Interviewer: The target is a glutaredoxin from Paenibacillaceae, or possibly one domain of it: MTLSAKVEVFVDGSPRCEDVVRQVKELACSKCEVIVYNLNDPISIANMANKASDYGIENFPAVTINGKLVEIDKLKNVKASHS

The starting binder is a nanobody, numbered sequentially along its chain: DVQLVESGGGLVQAGGSLRLSCAASGFTFSNSGMYWGRQAPGKGREWVSGILGRTGTTAYASSVKGRFTISRDNAKNTLYLQMNNLKPEDTALYYCVKIAFEYDPDGSYSFKGTYWGQGTQVTVSS

Modelled complex:
């Protein structure tokens, strides 16, 4: 995670996706902005569609940092490394 | 093929009401989340309201809450927008919209696209 980043999380409220949200919030820096979109709210779904088009996202759940897709496993690796 | 045909627009004085309709075909309407969007002159498109297919959950842009009501009739494959207490700022081309997210067998889900109708004009005079 970068120190001052916009982290967007695209989920559906399932237990699997709740784990994704929890992991992202645990790994995000204190100054990072974390925004969660889910399929339970029509306006959130509309925002997901706009973001999917803008960012080129086809498959979900997904996480982006500053508009770039990241793999959830790589979030753990980034936090675990010295770099 | 997905087809979305809006109707019910027109000229109305401020404070008035209109009811928009959208006839949908080419997909299973009852399973689909449906939306109203709009585009005012010289501005970009904005979301107005949405309604989920499975739960019927609704949501509204803050600018229209309390004045607009989205509803659907699954037997008629028709989406509605009741617009009350209209303001000149509501003047726009109003679009019926389908947003397609589909679950895959493994529990993940895919974005399949956003489909817009041709729009119906709403003009609110002061």
């Amino acid at each position: 995670m970068t120190l001052s980043a916009k982290v967007e999380v695209f989920v559906d409220g399932s237990p699997r996706c709740e784990d994704v949200v929890r992991q992202v919030k645990e790994l995000a820096c204190s100054k990072c902005e974390v925004i969660v979109y889910n399929l339970n709210d029509p306006i959130s779904i509309a925002n997901m569609a706009n973001k999917a088009s803008d960012y080129g996202i086809e498959n979900f759940p997904a996480v982006t940092i500053n508009g770039k897709l990241v793999e959830i496993d790589k979030l753990k690796n980034v936090k675990a490394s010295h770099s | 093929d997905v087809q979305l045909v809006e109707s019910g627009g027109g000229l109305v004085q401020a404070g008035g009401s209109l009811r928009l309709s959208c006839a949908a075909s080419g997909f299973t309407f009852s399973n689909s989340g449906m939306y109203w969007g709009r585009q005012a002159p010289g501005k970009g498109r904005e979301w107005v309201s949405g309604i989920l297919g499975r739960t019927g959950t609704t949501a509204y842009a803050s600018s229209v809450k309390g004045r607009f009501t989205i509803s659907r009739d699954n037997a008629k494959n028709t989406l509605y927008l009741q617009m009350n207490n209209l303001k000149p700022e509501d003047t726009a081309l109003y679009y019926c919209v389908k947003i397609a997210f589909e679950y895959d067998p493994d529990g993940s889900y895919s974005f399949k696209g956003t489909y817009w109708g041709q729009g119906t004009q709403v003009t609110v005079s002061s």

Where do they meet?

Designer: The site combines a helical stretch of the target, Pro42 to Ser53, with its strand residue Val11 and loop residues such as Asp12, Leu39 and Phe60. The binder's CDR1, CDR2 and framework Trp47 gather around the start of that stretch, while CDR3 reaches across to the loops. All structures and outcomes here are computed, with no experimental check.

Interviewer: Before I put L52N on the order sheet, does it hurt binding?

Designer: Yes, predicted binding suffers badly. The binder's Leu52, in CDR2, rests against the target's Asn40 and Pro42. With asparagine there, no reliable pose emerges. A polar amide is probably a poor substitute for hydrocarbon beside the proline ring.

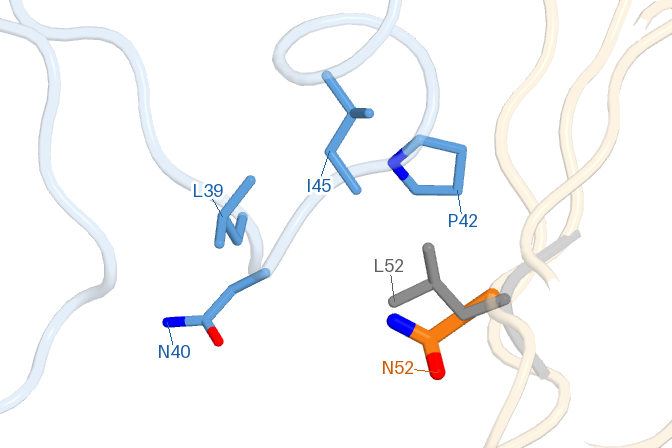
L52N laid onto the earlier pose near target Asn40 and Pro42, with the old side chain gray, the new one orange and target residues blue. In every panel, a dashed line is a polar contact in that particular model; the text counts only contacts that most of the models share.

Interviewer: Is L52N together with Y103E and D106Y harmful or helpful?

Designer: Very harmful, the prediction says. In CDR3, Tyr103 hydrogen-bonds to the target's Asp12 and touches Leu39, while Asp106 grazes the target's Arg16. The variant has no dependable pose. Glutamate could be repelled by Asp12, but L52N alone already does great damage, so the other replacements can't be judged.

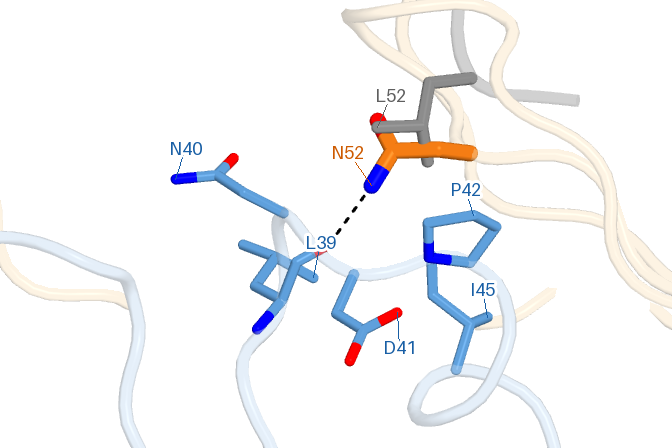
L52N near target Leu39, Asn40, Asp41, Pro42 and Ile45.

Interviewer: Does the S108W variant hold on more tightly?

Designer: Seemingly not; its predicted grip stays similar. Ser108 in CDR3 only brushes the target's Arg16 and Phe60. Tryptophan lies against Phe60, Pro61 and Lys79, so there is room for it, but the extra contact brings no clear gain. The starting design remains the running best.

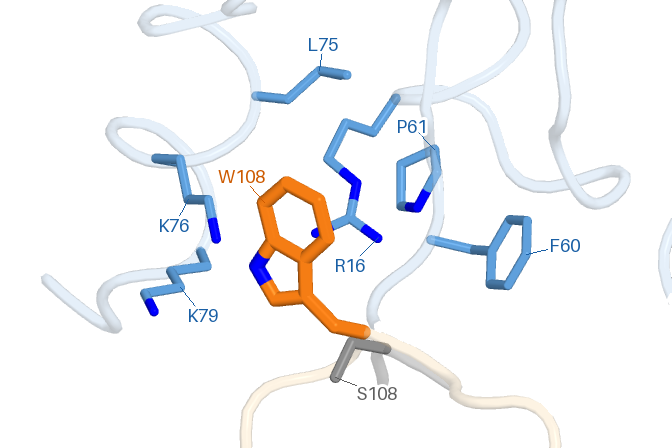
S108W with target Arg16, Phe60, Pro61 and Lys79.

Interviewer: If we introduce A59F, should we expect the binder to improve?

Designer: No, expect a decline. Ala59 in CDR2 sits against the target's Pro42 and Ile43, and the phenylalanine variant can't be placed with confidence. The surface is nonpolar, but I infer that the gap suits a methyl group better than a ring.

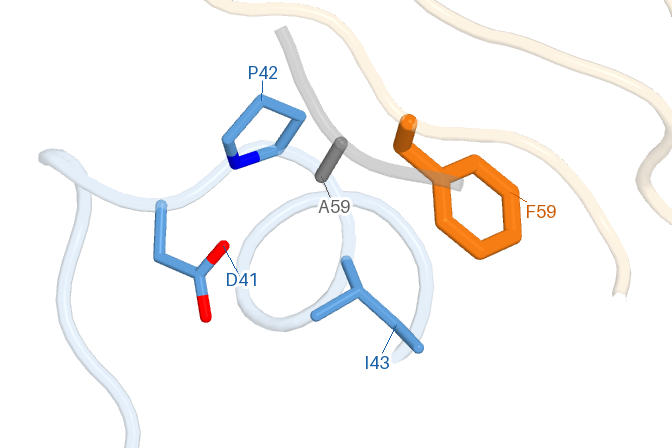
A59F beside target Asp41, Pro42 and Ile43.

Interviewer: How's binding affected by G50L, I51F and L52Y together?

Designer: Very negatively, in the prediction. The binder's Gly50 and Ile51 just reach the target's Pro42, and Leu52 leans on it. All three become bulkier, and the pose becomes uncertain. Crowding around that proline is plausible, though no single replacement can be blamed.

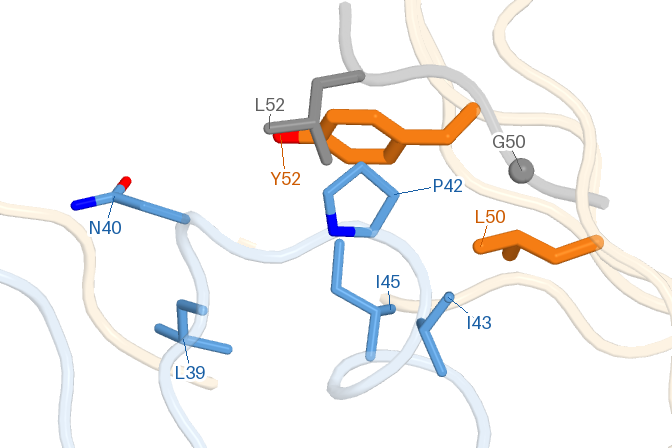
L52Y and G50L with target Asn40, Pro42, Ile43 and Ile45.

Interviewer: Would S108L hurt if I ordered it?

Designer: Yes, modelled binding suffers. Where serine made only glancing contact, leucine meets the target's Asn59 and Phe60. Elsewhere, the binder's Phe101 loses target Ala49, and its Tyr103 loses both the hydrogen bond and the packing with target Asp12. Since the larger tryptophan is tolerated, size alone isn't the explanation; leucine may nudge CDR3 out of place.

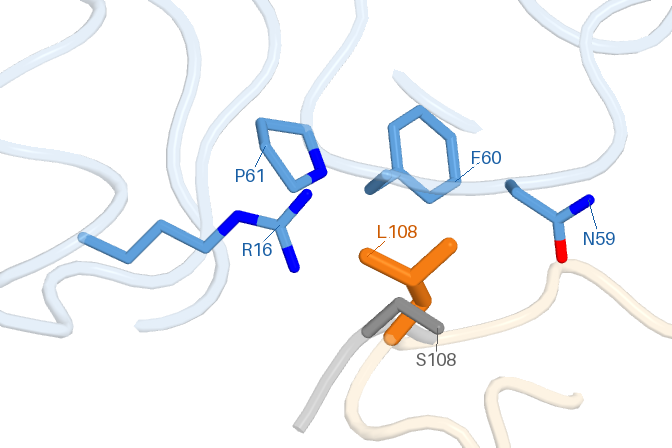
S108L with target Arg16, Asn59, Phe60 and Pro61.

Interviewer: Is Y109H harmful or helpful?

Designer: Harmful, as computed. Tyr109 in CDR3 nestles among the target's Val11, Asp12, Leu39, Met48, Phe60 and Pro61. It hydrogen-bonds to the backbone of target Phe10 and Val11, and pairs backbone to backbone with Phe60. Histidine yields no trustworthy pose, perhaps because its smaller, more polar ring fills this largely nonpolar pocket poorly.

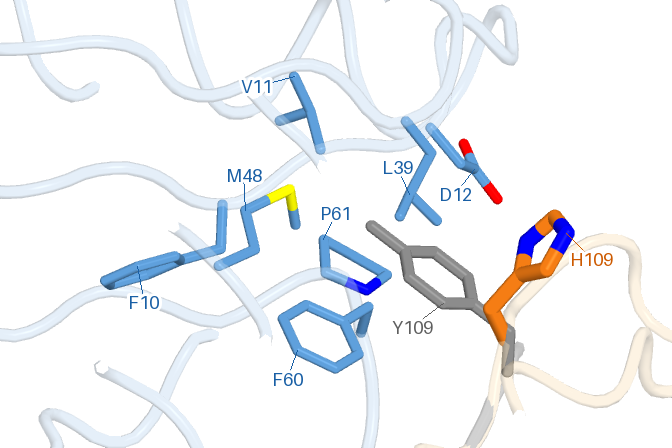
Y109H among target Phe10, Val11, Asp12, Leu39, Met48, Phe60 and Pro61.

Interviewer: Does a variant with G33H, L52V and F111Y hold on more tightly?

Designer: Seemingly yes, by prediction, and it becomes the running best. Gly33 in CDR1 had no steady contact, whereas histidine reaches the target's Ile45. Val52 keeps leucine's contacts with target Asn40 and Pro42 and adds Asp41 and Ile45. In CDR3, Tyr111 keeps target Ala49 and Ala52 and adds Phe60, though the backbone hydrogen bond to Glu58 goes.

Nearby, the binder's Trp47 shifts from target Ala46 to Pro42 and Ile43, and its Tyr35 loses Pro42 and Ile45. New packing around Ile45 may help, but the credit belongs to the three replacements jointly.

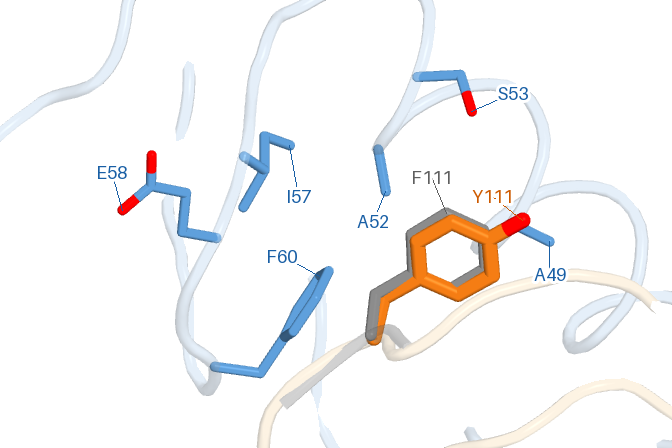
F111Y with target Ala49, Ala52, Ser53, Glu58 and Phe60.

Interviewer: If we add Y35F, should we expect improvement?

Designer: Yes, improvement is expected, and it is carried forward. In the running best, Tyr35 of CDR1 merely skims the target's Ala46. Phenylalanine settles against Pro42 and Ile45, while the binder's Trp47 returns to Ala46, leaving Pro42 and Ile43. Dropping the hydroxyl probably lets the ring sit more comfortably on this nonpolar surface.

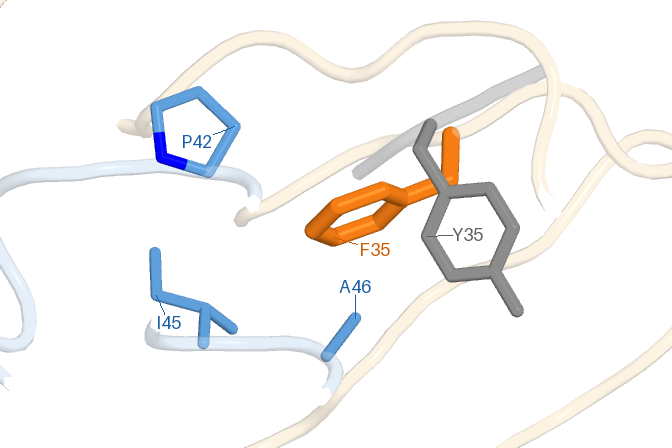
Y35F with target Pro42, Ile45 and Ala46.

Interviewer: How's binding affected by T55Y, F101E and D104Y?

Designer: Very negatively, as modelled, with no convincing pose. The binder's Thr55 and Asp104 hardly meet the target, near its Asn40 and Asn59 respectively. Phe101 in CDR3, though, covers target Leu39, Ile45, Met48 and Phe60. Burying a charge there is my main suspect, but this trial doesn't isolate it.

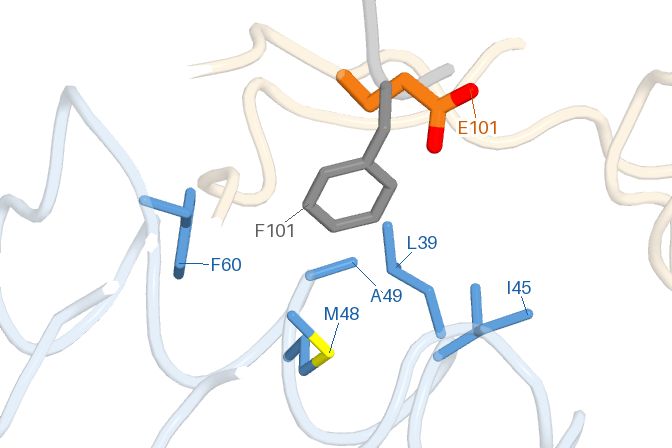
F101E laid onto the earlier pose among target Leu39, Ile45, Met48, Ala49 and Phe60.

Interviewer: Before I order I99V, does it hurt binding?

Designer: Yes, binding is predicted to suffer. Ile99 in CDR3 spans the target's Ile45, Ala46 and Ala49; valine keeps only Ile45. The binder's Ser110 also loses a hydrogen bond to the backbone of target Glu58. Its Trp47 and Tyr111 pick up target Ile43 and Phe60 respectively, without making up the loss. Isoleucine's extra carbon seems needed to reach the two alanines.

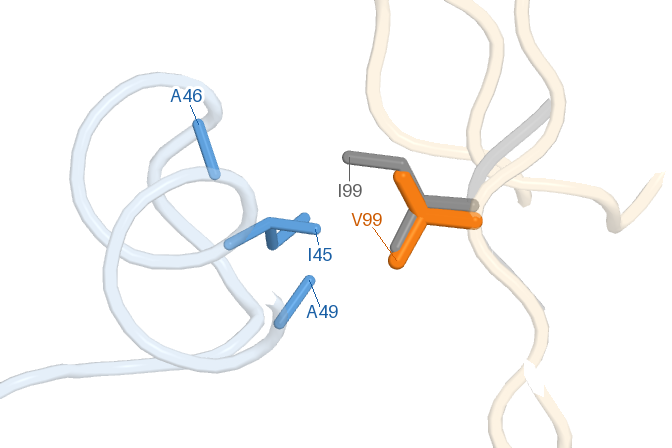
I99V with target Ile45, Ala46 and Ala49.

Interviewer: Is G50S harmful or helpful?

Designer: Very harmful, according to the prediction. Gly50 in CDR2 scarcely touches the target's Pro42. Serine hydrogen-bonds to that residue's backbone and contacts both it and Ile45, but the neighbours rearrange. The binder's His33, Phe35 and Trp47 gain target Leu39, Ala46 and Ile43 respectively, while its Phe35 loses Pro42, Val52 loses Asp41 and Ile99 loses Ala46. These exchanges don't explain so large a drop, though even a small side chain may disturb a close fit.

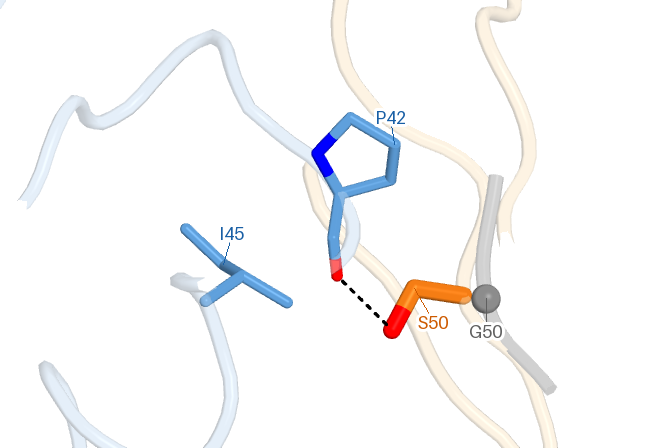
G50S beside target Pro42 and Ile45.

Interviewer: Does the Y109F variant hold on more tightly?

Designer: Seemingly yes; its computed grip improves, making it the running best. Just before this replacement, the binder's Tyr109 hydrogen-bonds to the backbone of target Val11 and Asp12. Phenylalanine gives up those bonds and the Pro61 contact, but gains Met48. It keeps Val11, Asp12, Leu39 and Phe60, including the backbone pairing. Taken with the histidine result, this suggests the pocket values a nonpolar ring above side-chain hydrogen bonds, which may not repay the cost of burying a hydroxyl.

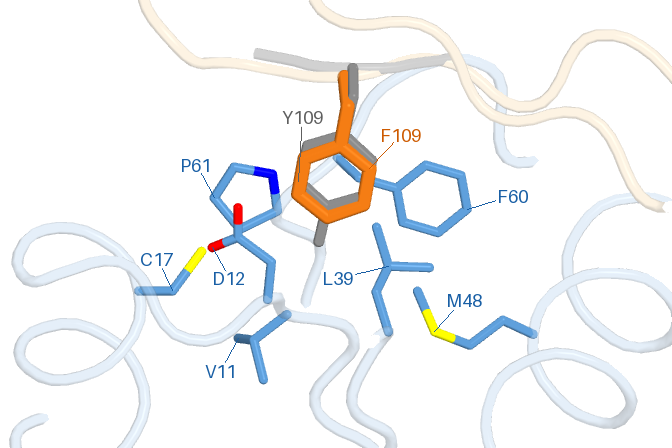
Y109F among target Val11, Asp12, Cys17, Leu39, Met48, Phe60 and Pro61.

Interviewer: If we introduce V52Y, should we expect improvement?

Designer: No, expect a steep decline. Tyrosine keeps valine's contacts with the target's Asn40, Pro42 and Ile45 and adds a hydrogen bond to Asn40, but loses Asp41. The binder's Tyr103 gains target Leu39, and its Tyr111 gains a backbone bond to target Glu58. The contacts alone don't account for the drop. With asparagine also faring badly, I infer that this position prefers a modest aliphatic side chain.

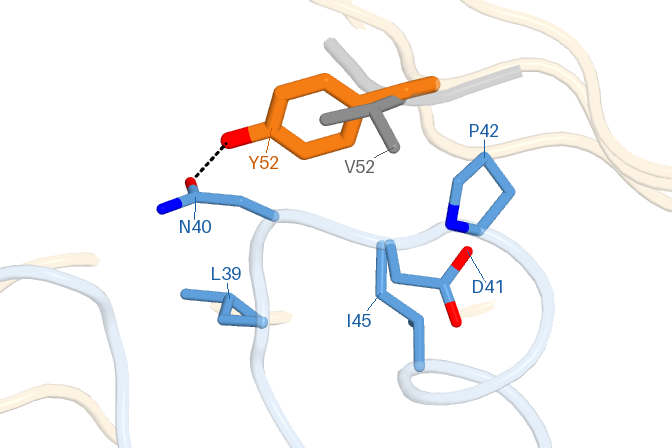
V52Y with target Leu39, Asn40, Asp41, Pro42 and Ile45.

Interviewer: How's binding affected by F101I?

Designer: Negatively, in the model. The binder's Phe101 bridges target Leu39, Ile45, Met48 and Phe60, while isoleucine retains only Leu39. The binder's Tyr103 picks up Leu39 too, without compensating. Being hydrophobic is apparently not enough; the ring's reach seems to matter.

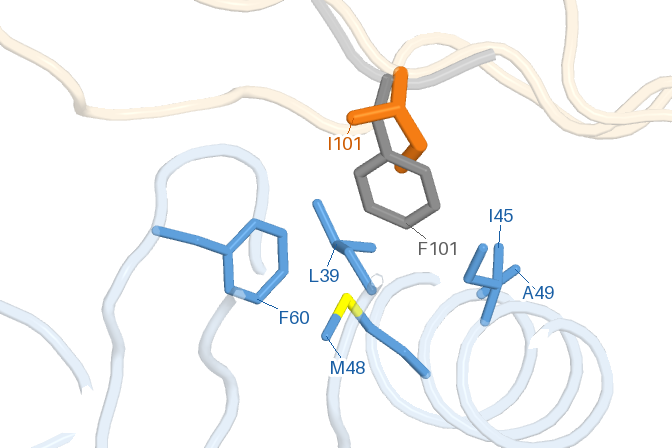
F101I among target Leu39, Ile45, Met48, Ala49 and Phe60.

Interviewer: And would ordering F101V cost us binding?

Designer: Yes, predicted binding suffers severely. With valine in place of that bridging ring, there is no reliable pose. It is smaller still than isoleucine, and probably leaves more of the hydrophobic patch uncovered.

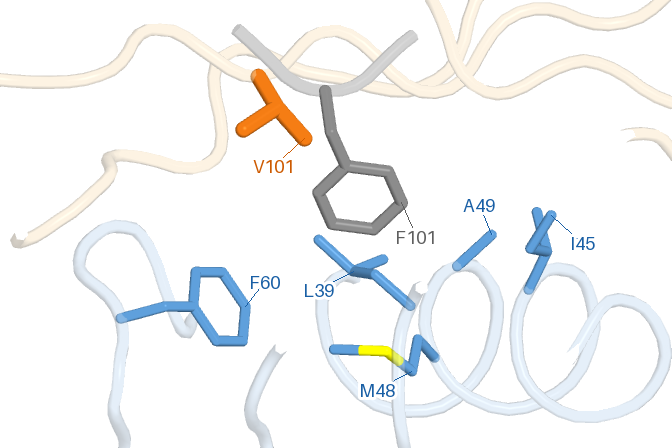
F101V among target Leu39, Ile45, Met48, Ala49 and Phe60.

Interviewer: Which design comes out best overall?

Designer: The one carrying G33H, Y35F, L52V, Y109F and F111Y. It is predicted to bind far better than the start, with a confidently modelled interface. Its sequence is: DVQLVESGGGLVQAGGSLRLSCAASGFTFSNSHMFWGRQAPGKGREWVSGIVGRTGTTAYASSVKGRFTISRDNAKNTLYLQMNNLKPEDTALYYCVKIAFEYDPDGSFSYKGTYWGQGTQVTVSS

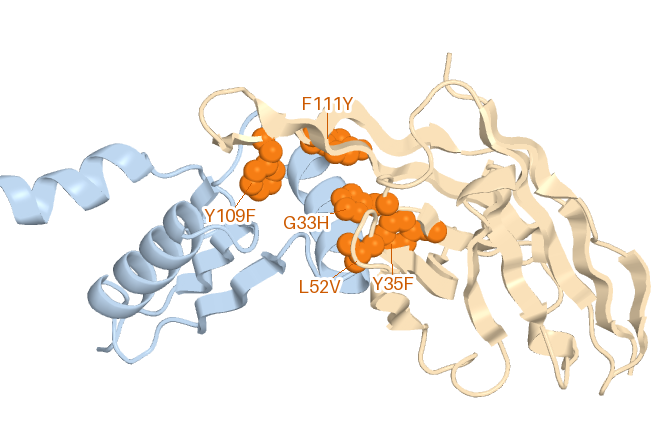
The whole final complex, with the target pale blue, the binder pale orange and side chains that differ from the start as orange spheres.

Interviewer: So what does this target want from a binder?

Designer: The predictions favor well-fitted nonpolar packing. In CDR3, that means phenylalanine at 101 and 109, covering the target's Leu39, Met48 and Phe60, and isoleucine at 99 to span its Ile45, Ala46 and Ala49. Around the target's Pro42, they favor the binder's Phe35 with compact neighbours: Gly50, Ala59 and an aliphatic residue at 52. The binder's His33, Val52 and Tyr111 are supported only as a set. Its Trp47 rests on target Ala46, while its Tyr103 and Ser110 hydrogen-bond to target Asp12 and Asn59, though none of these three is varied alone.

The predictions argue against shrinking binder residues 99 or 101, enlarging 50 or 59, and placing asparagine or tyrosine at 52, leucine at 108 or histidine at 109. They also give no reason to chase hydrogen bonds at the expense of fit: Ser50 and Tyr52 each add one and fare far worse, while Phe109 sheds them and fares better.